The binder covers a patch of strands and loops on the DUF427 domain-containing protein of Pseudomonas knackmussii, where aromatic side chains lie among glutamates and accessible backbone groups.

Target: MNTPAHEHPIQIKTHSGRVDVHYDGELIASTQDALVLQEANYPPVFYIPERDTRPGYFVRSPHHTFCPFKGEASYYNLVHEGRVSENAAWTYEAPKASVAMIRGHIAFYPEQVRIHAED

Starting minibinder, 64 residues: MLDEKDLVYMSDEEAEAKAEEMVKKDPQNLRLFEILAARARSTEAAMREWVRIQREYWREKAAQ

In silico complex, binder last:
Amino acid sequence: MNTPAHEHPIQIKTHSGRVDVHYDGELIASTQDALVLQEANYPPVFYIPERDTRPGYFVRSPHHTFCPFKGEASYYNLVHEGRVSENAAWTYEAPKASVAMIRGHIAFYPEQVRIHAED
Amino acid sequence: MLDEKDLVYMSDEEAEAKAEEMVKKDPQNLRLFEILAARARSTEAAMREWVRIQREYWREKAAQ
């Protein structure tokens, strides 16, 4: 049984305010241009423009997943001073048309980082 | 490490047996599985559908 795309609500909106992301005590991203993706009844997810991340903390992972609603996700490991958190962040390099806005953005698992969002 | 791409090269039975581990291990896969399970007749049917979606995508990707 497949869920048709129009029965799987995804809404994306801009976040008003600064969003900071810390990993292992380090500021790894800071943006005024975050997106918030709300999928079905799941908690919202911040998507941070890649240009607003500090690339030295991100290492490409060979891991990929596929979602028929968002597309193929590529993953990063987060690294700092010998610490590695595997597949802690993801991005959609060619997202499905319905969520095209998240292209060029990175999202994080909330248990792997500290996210602080101003309102 | 077992990857969703590896499902392409398994029998249906083998793929379904491995899929539960993949789904539990990756929160993105778990979220998709839960969405499928909410509309499926059973958890087994939802797992088969998750496997079919993955195999179709990765098989097509490999042929490009």
């Amino acid at each position: 049984m497949n869920t048709p795309a129009h029965e799987h609500p995804i809404q994306i909106k801009t976040h008003s305010g600064r969003v900071d992301v810390h990993y292992d005590g380090e500021l790894i991203a800071s943006t005024q241009d975050a997106l918030v993706l709300q999928e079905a009844n799941y908690p919202p997810v911040f998507y941070i423009p890649e240009r607003d991340t500090r690339p030295g903390y991100f290492v490409r992972s060979p891991h990929h997943t596929f979602c028929p609603f968002k597309g193929e996700a590529s993953y990063y490991n987060l690294v700092h001073e010998g610490r590695v958190s595997e597949n802690a962040a993801w991005t959609y390099e060619a997202p499905k048309a319905s969520v095209a806005m998240i292209r060029g953005h990175i999202a994080f698992y909330p248990e792997q980082v500290r996210i602080h969002a101003e309102d | 490490m077992l990857d969703e791409k590896d499902l392409v090269y398994m029998s249906d039975e083998e793929a379904e047996a491995k899929a539960e581990e993949m789904v539990k291990k990756d929160p993105q896969n778990l979220r998709l599985f839960e969405i499928l399970a909410a509309r499926a007749r059973s958890t087994e049917a939802a797992m088969r559908e998750w496997v079919r979606i993955q195999r179709e995508y990765w098989r097509e990707k490999a042929a490009q």

Binder helix 3 runs across target H8, E39, Y42 and P68, while helix 4 lies against the strands carrying target F66 and E72. Every structure and effect described here comes from computational prediction, with nothing measured.

## Step 1: Q54S

With Q54S, the binder is predicted to hold the target less tightly. Q54, on helix 4, hydrogen-bonds to the backbone of target F66, whereas serine only rests against that residue, probably being too short to make the bond. The binder shifts, forming some new contacts but losing others, including the bond from its D26 to target H63. We keep the starting design.

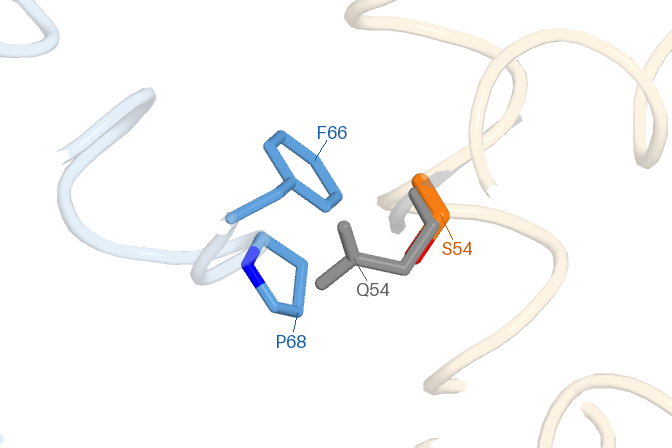
Q54S near target F66 and P68, with the old binder laid onto the new pose, the old side chain gray, the new one orange and target residues blue. Each close-up shows one of several predicted models, with close polar atoms joined by dashes; only those that persist from model to model count as bonds in the text.

## Step 2: D3E and T43P

The bottom line on D3E with T43P is improved predicted binding. In the binder's N-terminal loop, D3 only grazes target P62, H63 and H64. Glutamate, one methylene longer, lies against H63 and hydrogen-bonds to both it and the H64 backbone. Binder E4 also gains a bond to the target F66 backbone. Position 43, on helix 4, makes no lasting contact either way, so the extra reach is the likelier cause, although the two changes come together. Both are carried forward.

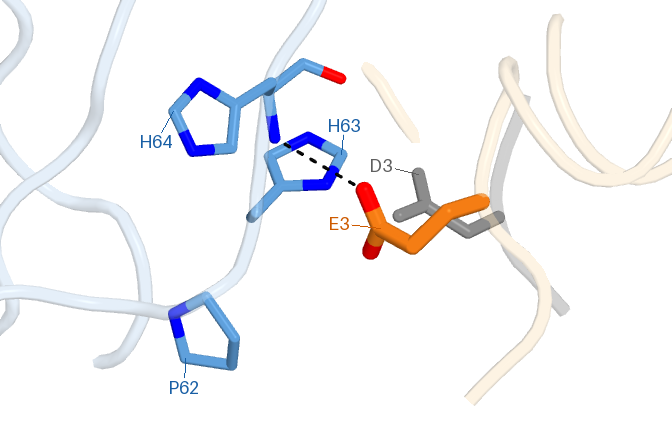
D3E beside target P62, H63 and H64.

## Step 3: N29D

Relative to the best design so far, N29D improves modelled binding. Both side chains merely brush target T65 from helix 3, and the only new feature is binder R31 approaching the like-charged target K70. The contacts do not explain the gain. D29 joins E3 and P43 in the best design so far.

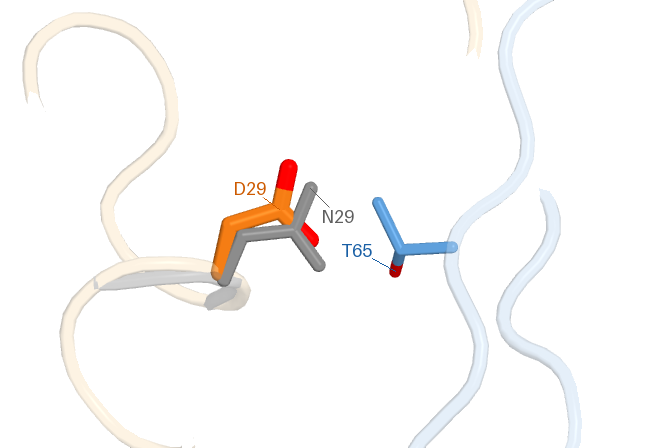
N29D beside target T65.

## Step 4: R52N and Q54F

With R52N and Q54F, the binder is expected to bind far less tightly. It can no longer be placed reliably, so there are no new contacts to read. Binder R52 only skims target M1, which makes Q54F my first suspect: a phenyl ring cannot replace the amide's hydrogen bond to the target F66 backbone. Neither replacement is kept.

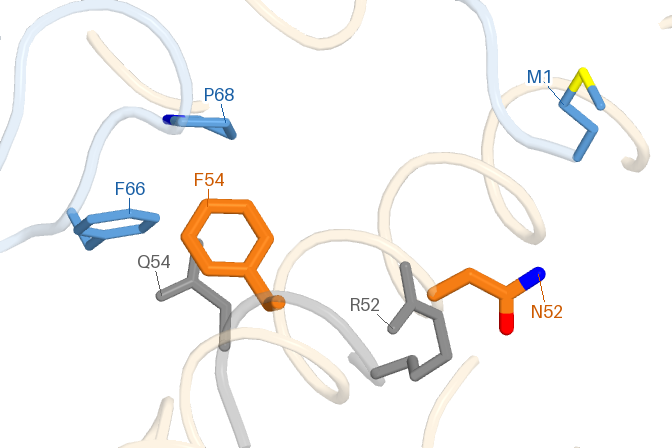
Q54F and R52N with target M1, F66 and P68.

## Step 5: R52L and Q54R

For R52L with Q54R, the verdict is much poorer predicted binding, again without a trustworthy pose. Arginine can donate hydrogen bonds, but it may be too long, or its charge unwelcome, where glutamine meets the target backbone. The leucine's share cannot be separated out, and both are dropped.

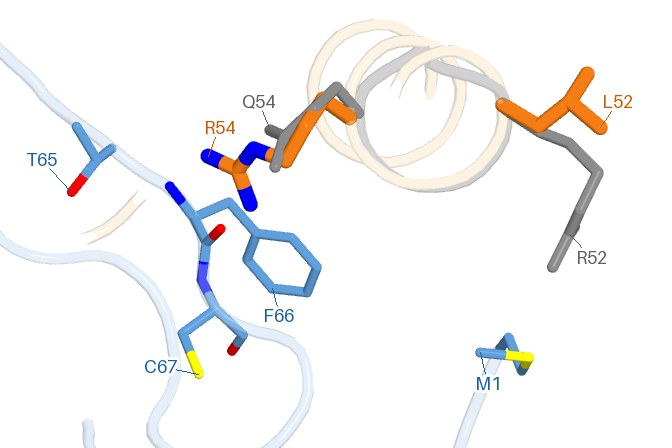
Q54R and R52L laid onto the earlier pose, with target M1, T65, F66 and C67.

## Step 6: E56L

What E56L does to computed binding is essentially nothing. Although the position is on helix 4, neither glutamate nor leucine keeps in contact with the target, which probably explains why losing the charge matters so little. E56 stays.

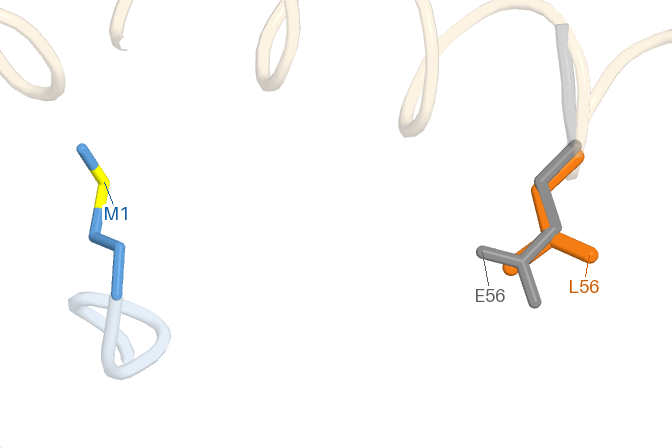
E56L with target M1.

## Step 7: R31H and R39A

With R31H and R39A, both on helix 3, the binder is predicted to bind about as tightly. Binder R31 forms a salt bridge with target E39 and leans on Y42, but sits near the target's positive K70. Histidine keeps both partners, now hydrogen-bonding to E39, and avoids that like-charge pairing. Alanine gives up the bond from binder R39 to the target E7 backbone. These changes may be small or may cancel; the arginines are retained.

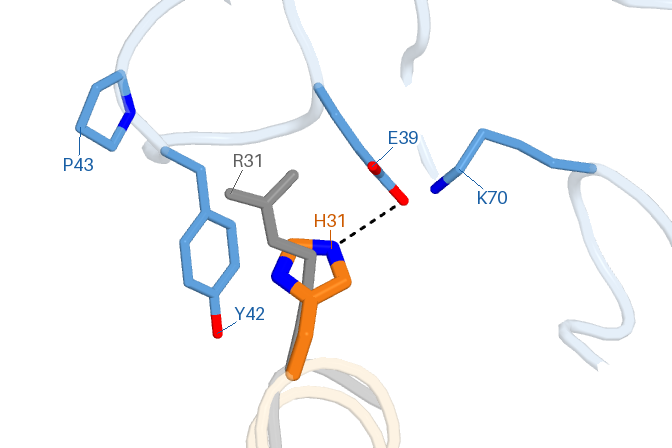
R31H among target E39, Y42, P43 and K70.

## Step 8: K18G and D26H

K18G with D26H comes down to poorer modelled binding. Binder loop residue D26 hydrogen-bonds to target H63, while histidine only presses against it, and binder E3 loses its bond to the target H64 backbone. Position 18 has no steady partner on the target, but glycine could loosen helix 2. Either replacement might be responsible, and neither goes forward.

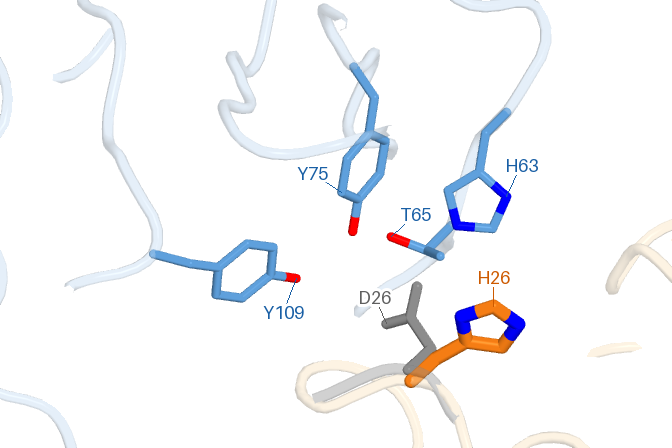
D26H with target H63, T65, Y75 and Y109.

## Step 9: E3L and Q54L

Against the best design so far, E3L with Q54L sharply reduces predicted binding. The leucines find nonpolar contacts, L3 on target P62 and L54 on target F66, but the hydrogen bonds to H63 and the H64 and F66 backbone disappear. The salt bridge from binder R31 to target E39 goes too. New bonds to target Y75 and Y109 apparently cannot make up for this, and we leave the pair behind.

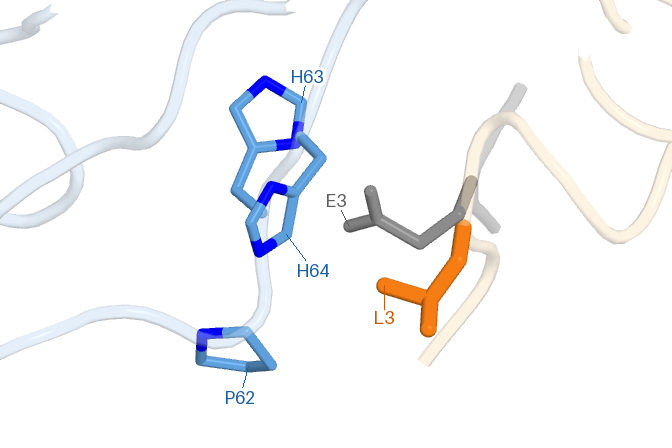
E3L beside target P62, H63 and H64.

## Step 10: Q54D and Y57I

With Q54D and Y57I, computed binding is far weaker, and no dependable complex emerges. Binder Y57 normally lies on target F66 and E72 and hydrogen-bonds to the latter; isoleucine offers neither ring nor donor. Aspartate at 54 is shorter than glutamine and lacks its amide donor. Both could hurt helix 4's fit, and both are discarded.

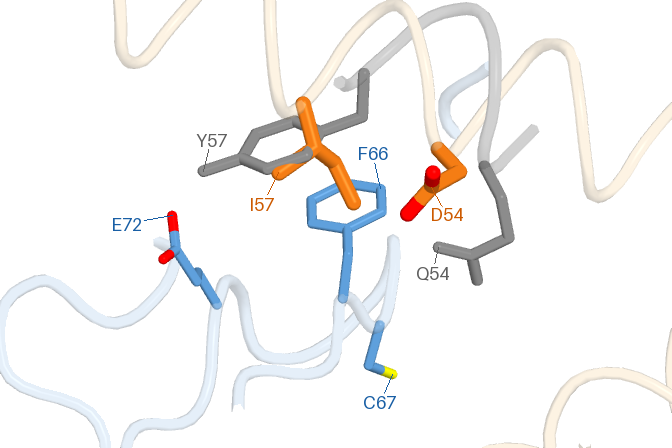
Y57I and Q54D laid onto the earlier pose, with target F66, C67 and E72.

## Step 11: Y57K

The result for Y57K alone is much poorer predicted binding. One might expect lysine to pair with target E72, yet the binder finds no convincing placement. I infer that a flexible, charged chain cannot stand in for a ring that covers target F66 while presenting a hydrogen-bonding group to E72. The tyrosine stays.

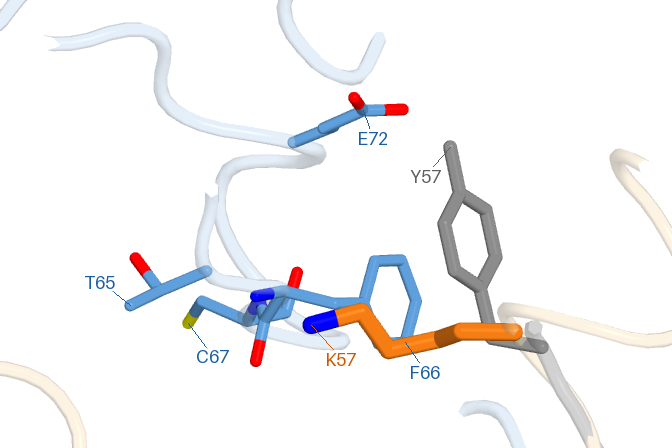
Y57K laid onto the earlier pose, with target T65, F66, C67 and E72.

## Step 12: E3D and E16R

What E3D with E16R does to modelled binding is reduce it greatly. Back at aspartate, binder position 3 loses its hold on target H63 and H64, and the pose moves. This supports the reach argument from step 2. Position 16 makes no persistent target contact, though reversing its charge on helix 2 could contribute indirectly. Neither is adopted.

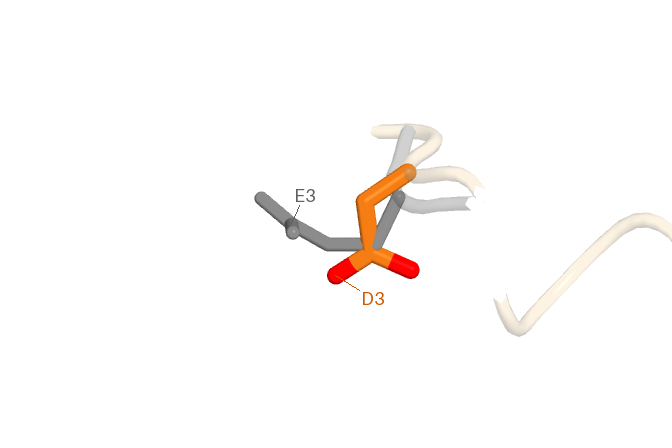
E3D with the old binder laid onto the new pose and no target residue close enough to draw.

## Step 13: E49D

With E49D, the binder is expected to hold on about as tightly. E49, on helix 4, only just reaches target M1, and the shorter aspartate has no regular contact. Binder I53 also comes off target M1, suggesting that this terminal residue contributes little. We keep E49.

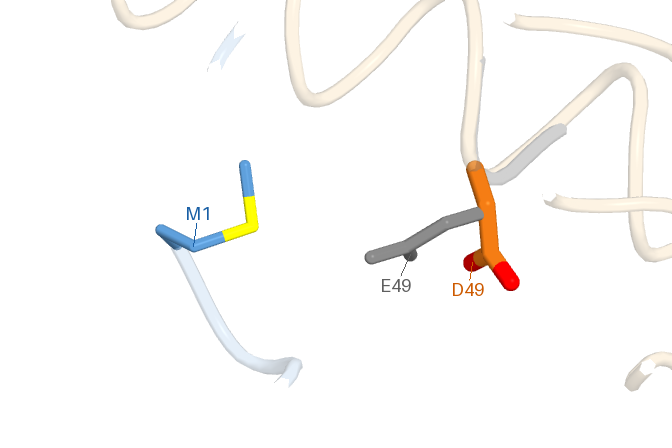
E49D with target M1.

## Step 14: Y57M and W58I

The bottom line on Y57M with W58I is far poorer computed binding, with the binder's position left uncertain. Binder W58 normally spreads over target H64, F66 and E72, next to Y57. Both substitutes are hydrophobic, so greasiness alone seems insufficient without the flat rings and the bond to E72. The tryptophan's own contribution is not isolated here. Both aromatics remain.

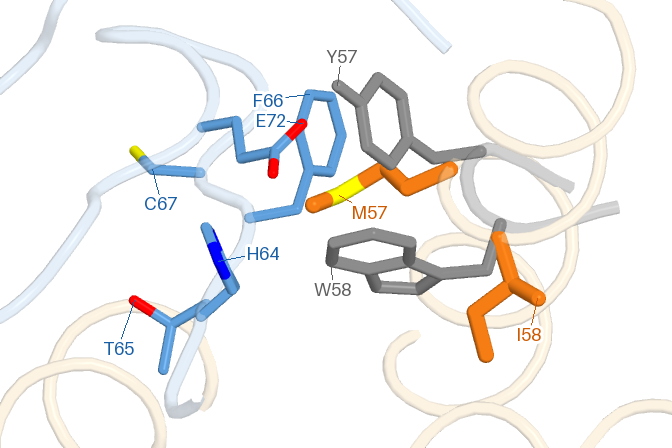
Y57M and W58I laid onto the earlier pose, with target H64, T65, F66, C67 and E72.

## Step 15: E4M and I35L

Compared with the best design so far, E4M with I35L reduces predicted binding. Binder E4, on helix 1, sits against target T65 and bonds to the F66 backbone. Methionine merely grazes target H64, and neighbouring binder E3 loses its grip on H63 and H64. Leucine at 35 preserves isoleucine's contacts with target H8 and Y42, so E4M is the likelier cause. The pair is set aside.

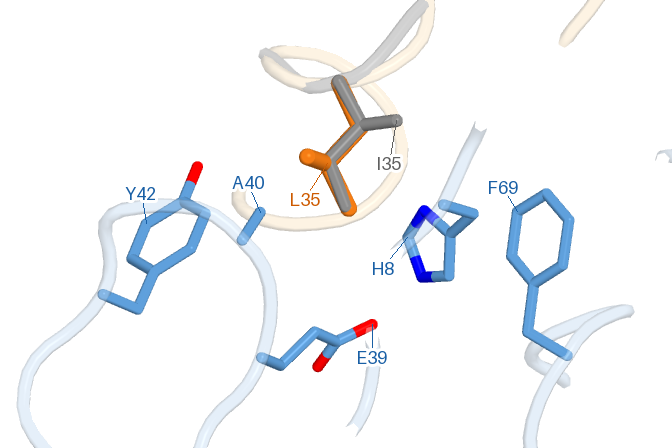
I35L among target H8, E39, A40, Y42 and F69.

## Step 16: Q28H and Y57H

With Q28H and Y57H, modelled binding is about as tight as before. Binder H57 still covers target F66 and hydrogen-bonds to E72, although it no longer packs against that glutamate. On helix 3, Q28 makes only glancing contacts, whereas histidine settles against target T65, Y75, W90 and Y109 and bonds to both tyrosines. Histidine may be an adequate ring at 57, or gains at 28 may mask a loss. Neither is carried forward.

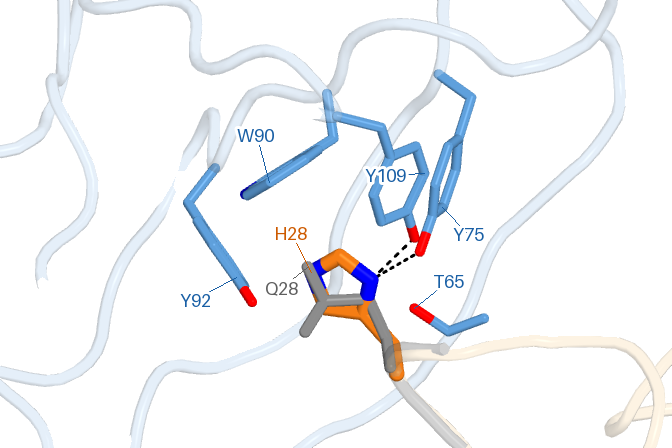
Q28H among target T65, Y75, W90, Y92 and Y109.

## What this target wants

The best design overall carries D3E, N29D and T43P, and is predicted to bind far better than the start, with a confidently modelled interface.

Final sequence: MLEEKDLVYMSDEEAEAKAEEMVKKDPQDLRLFEILAARARSPEAAMREWVRIQREYWREKAAQ

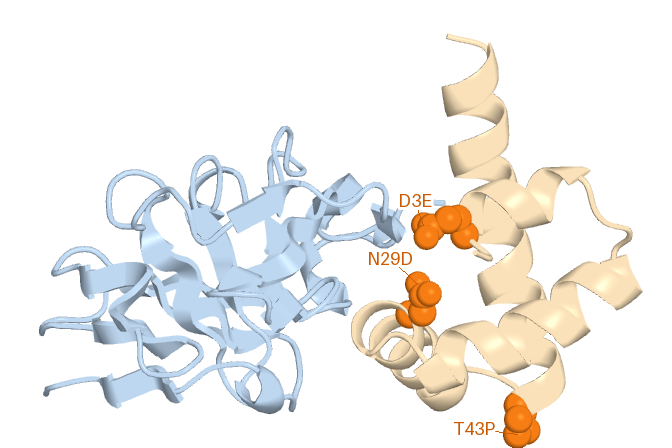
The whole final complex, with the target pale blue, the binder pale orange and side chains that differ from the start as orange spheres.

The predictions favor a binder organized around target F66 and E72. On helix 4, that means glutamine at 54 to reach the F66 backbone, a ring that can hydrogen-bond to E72 at 57, and probably a broad aromatic at 58, with binder K61 adding a salt bridge. Along target H63 to F66, they favor hydrogen-bonding acidic side chains: glutamates at binder positions 3 and 4, and aspartate at 26. Aspartate is also preferred over asparagine at 29, for reasons the contacts leave open.

Binder helix 3 supplies a polar partner for target E39 at position 31 and an aliphatic side chain for target H8 and Y42 at 35. The replacements tried at binder positions 31, 39, 49 and 56 make little predicted difference. The things to avoid, remembering that much of the evidence comes from paired changes, are shortening the side chains at 3 and 54, trading hydrogen bonds to the target backbone for hydrophobic contact, and removing the ring at 57.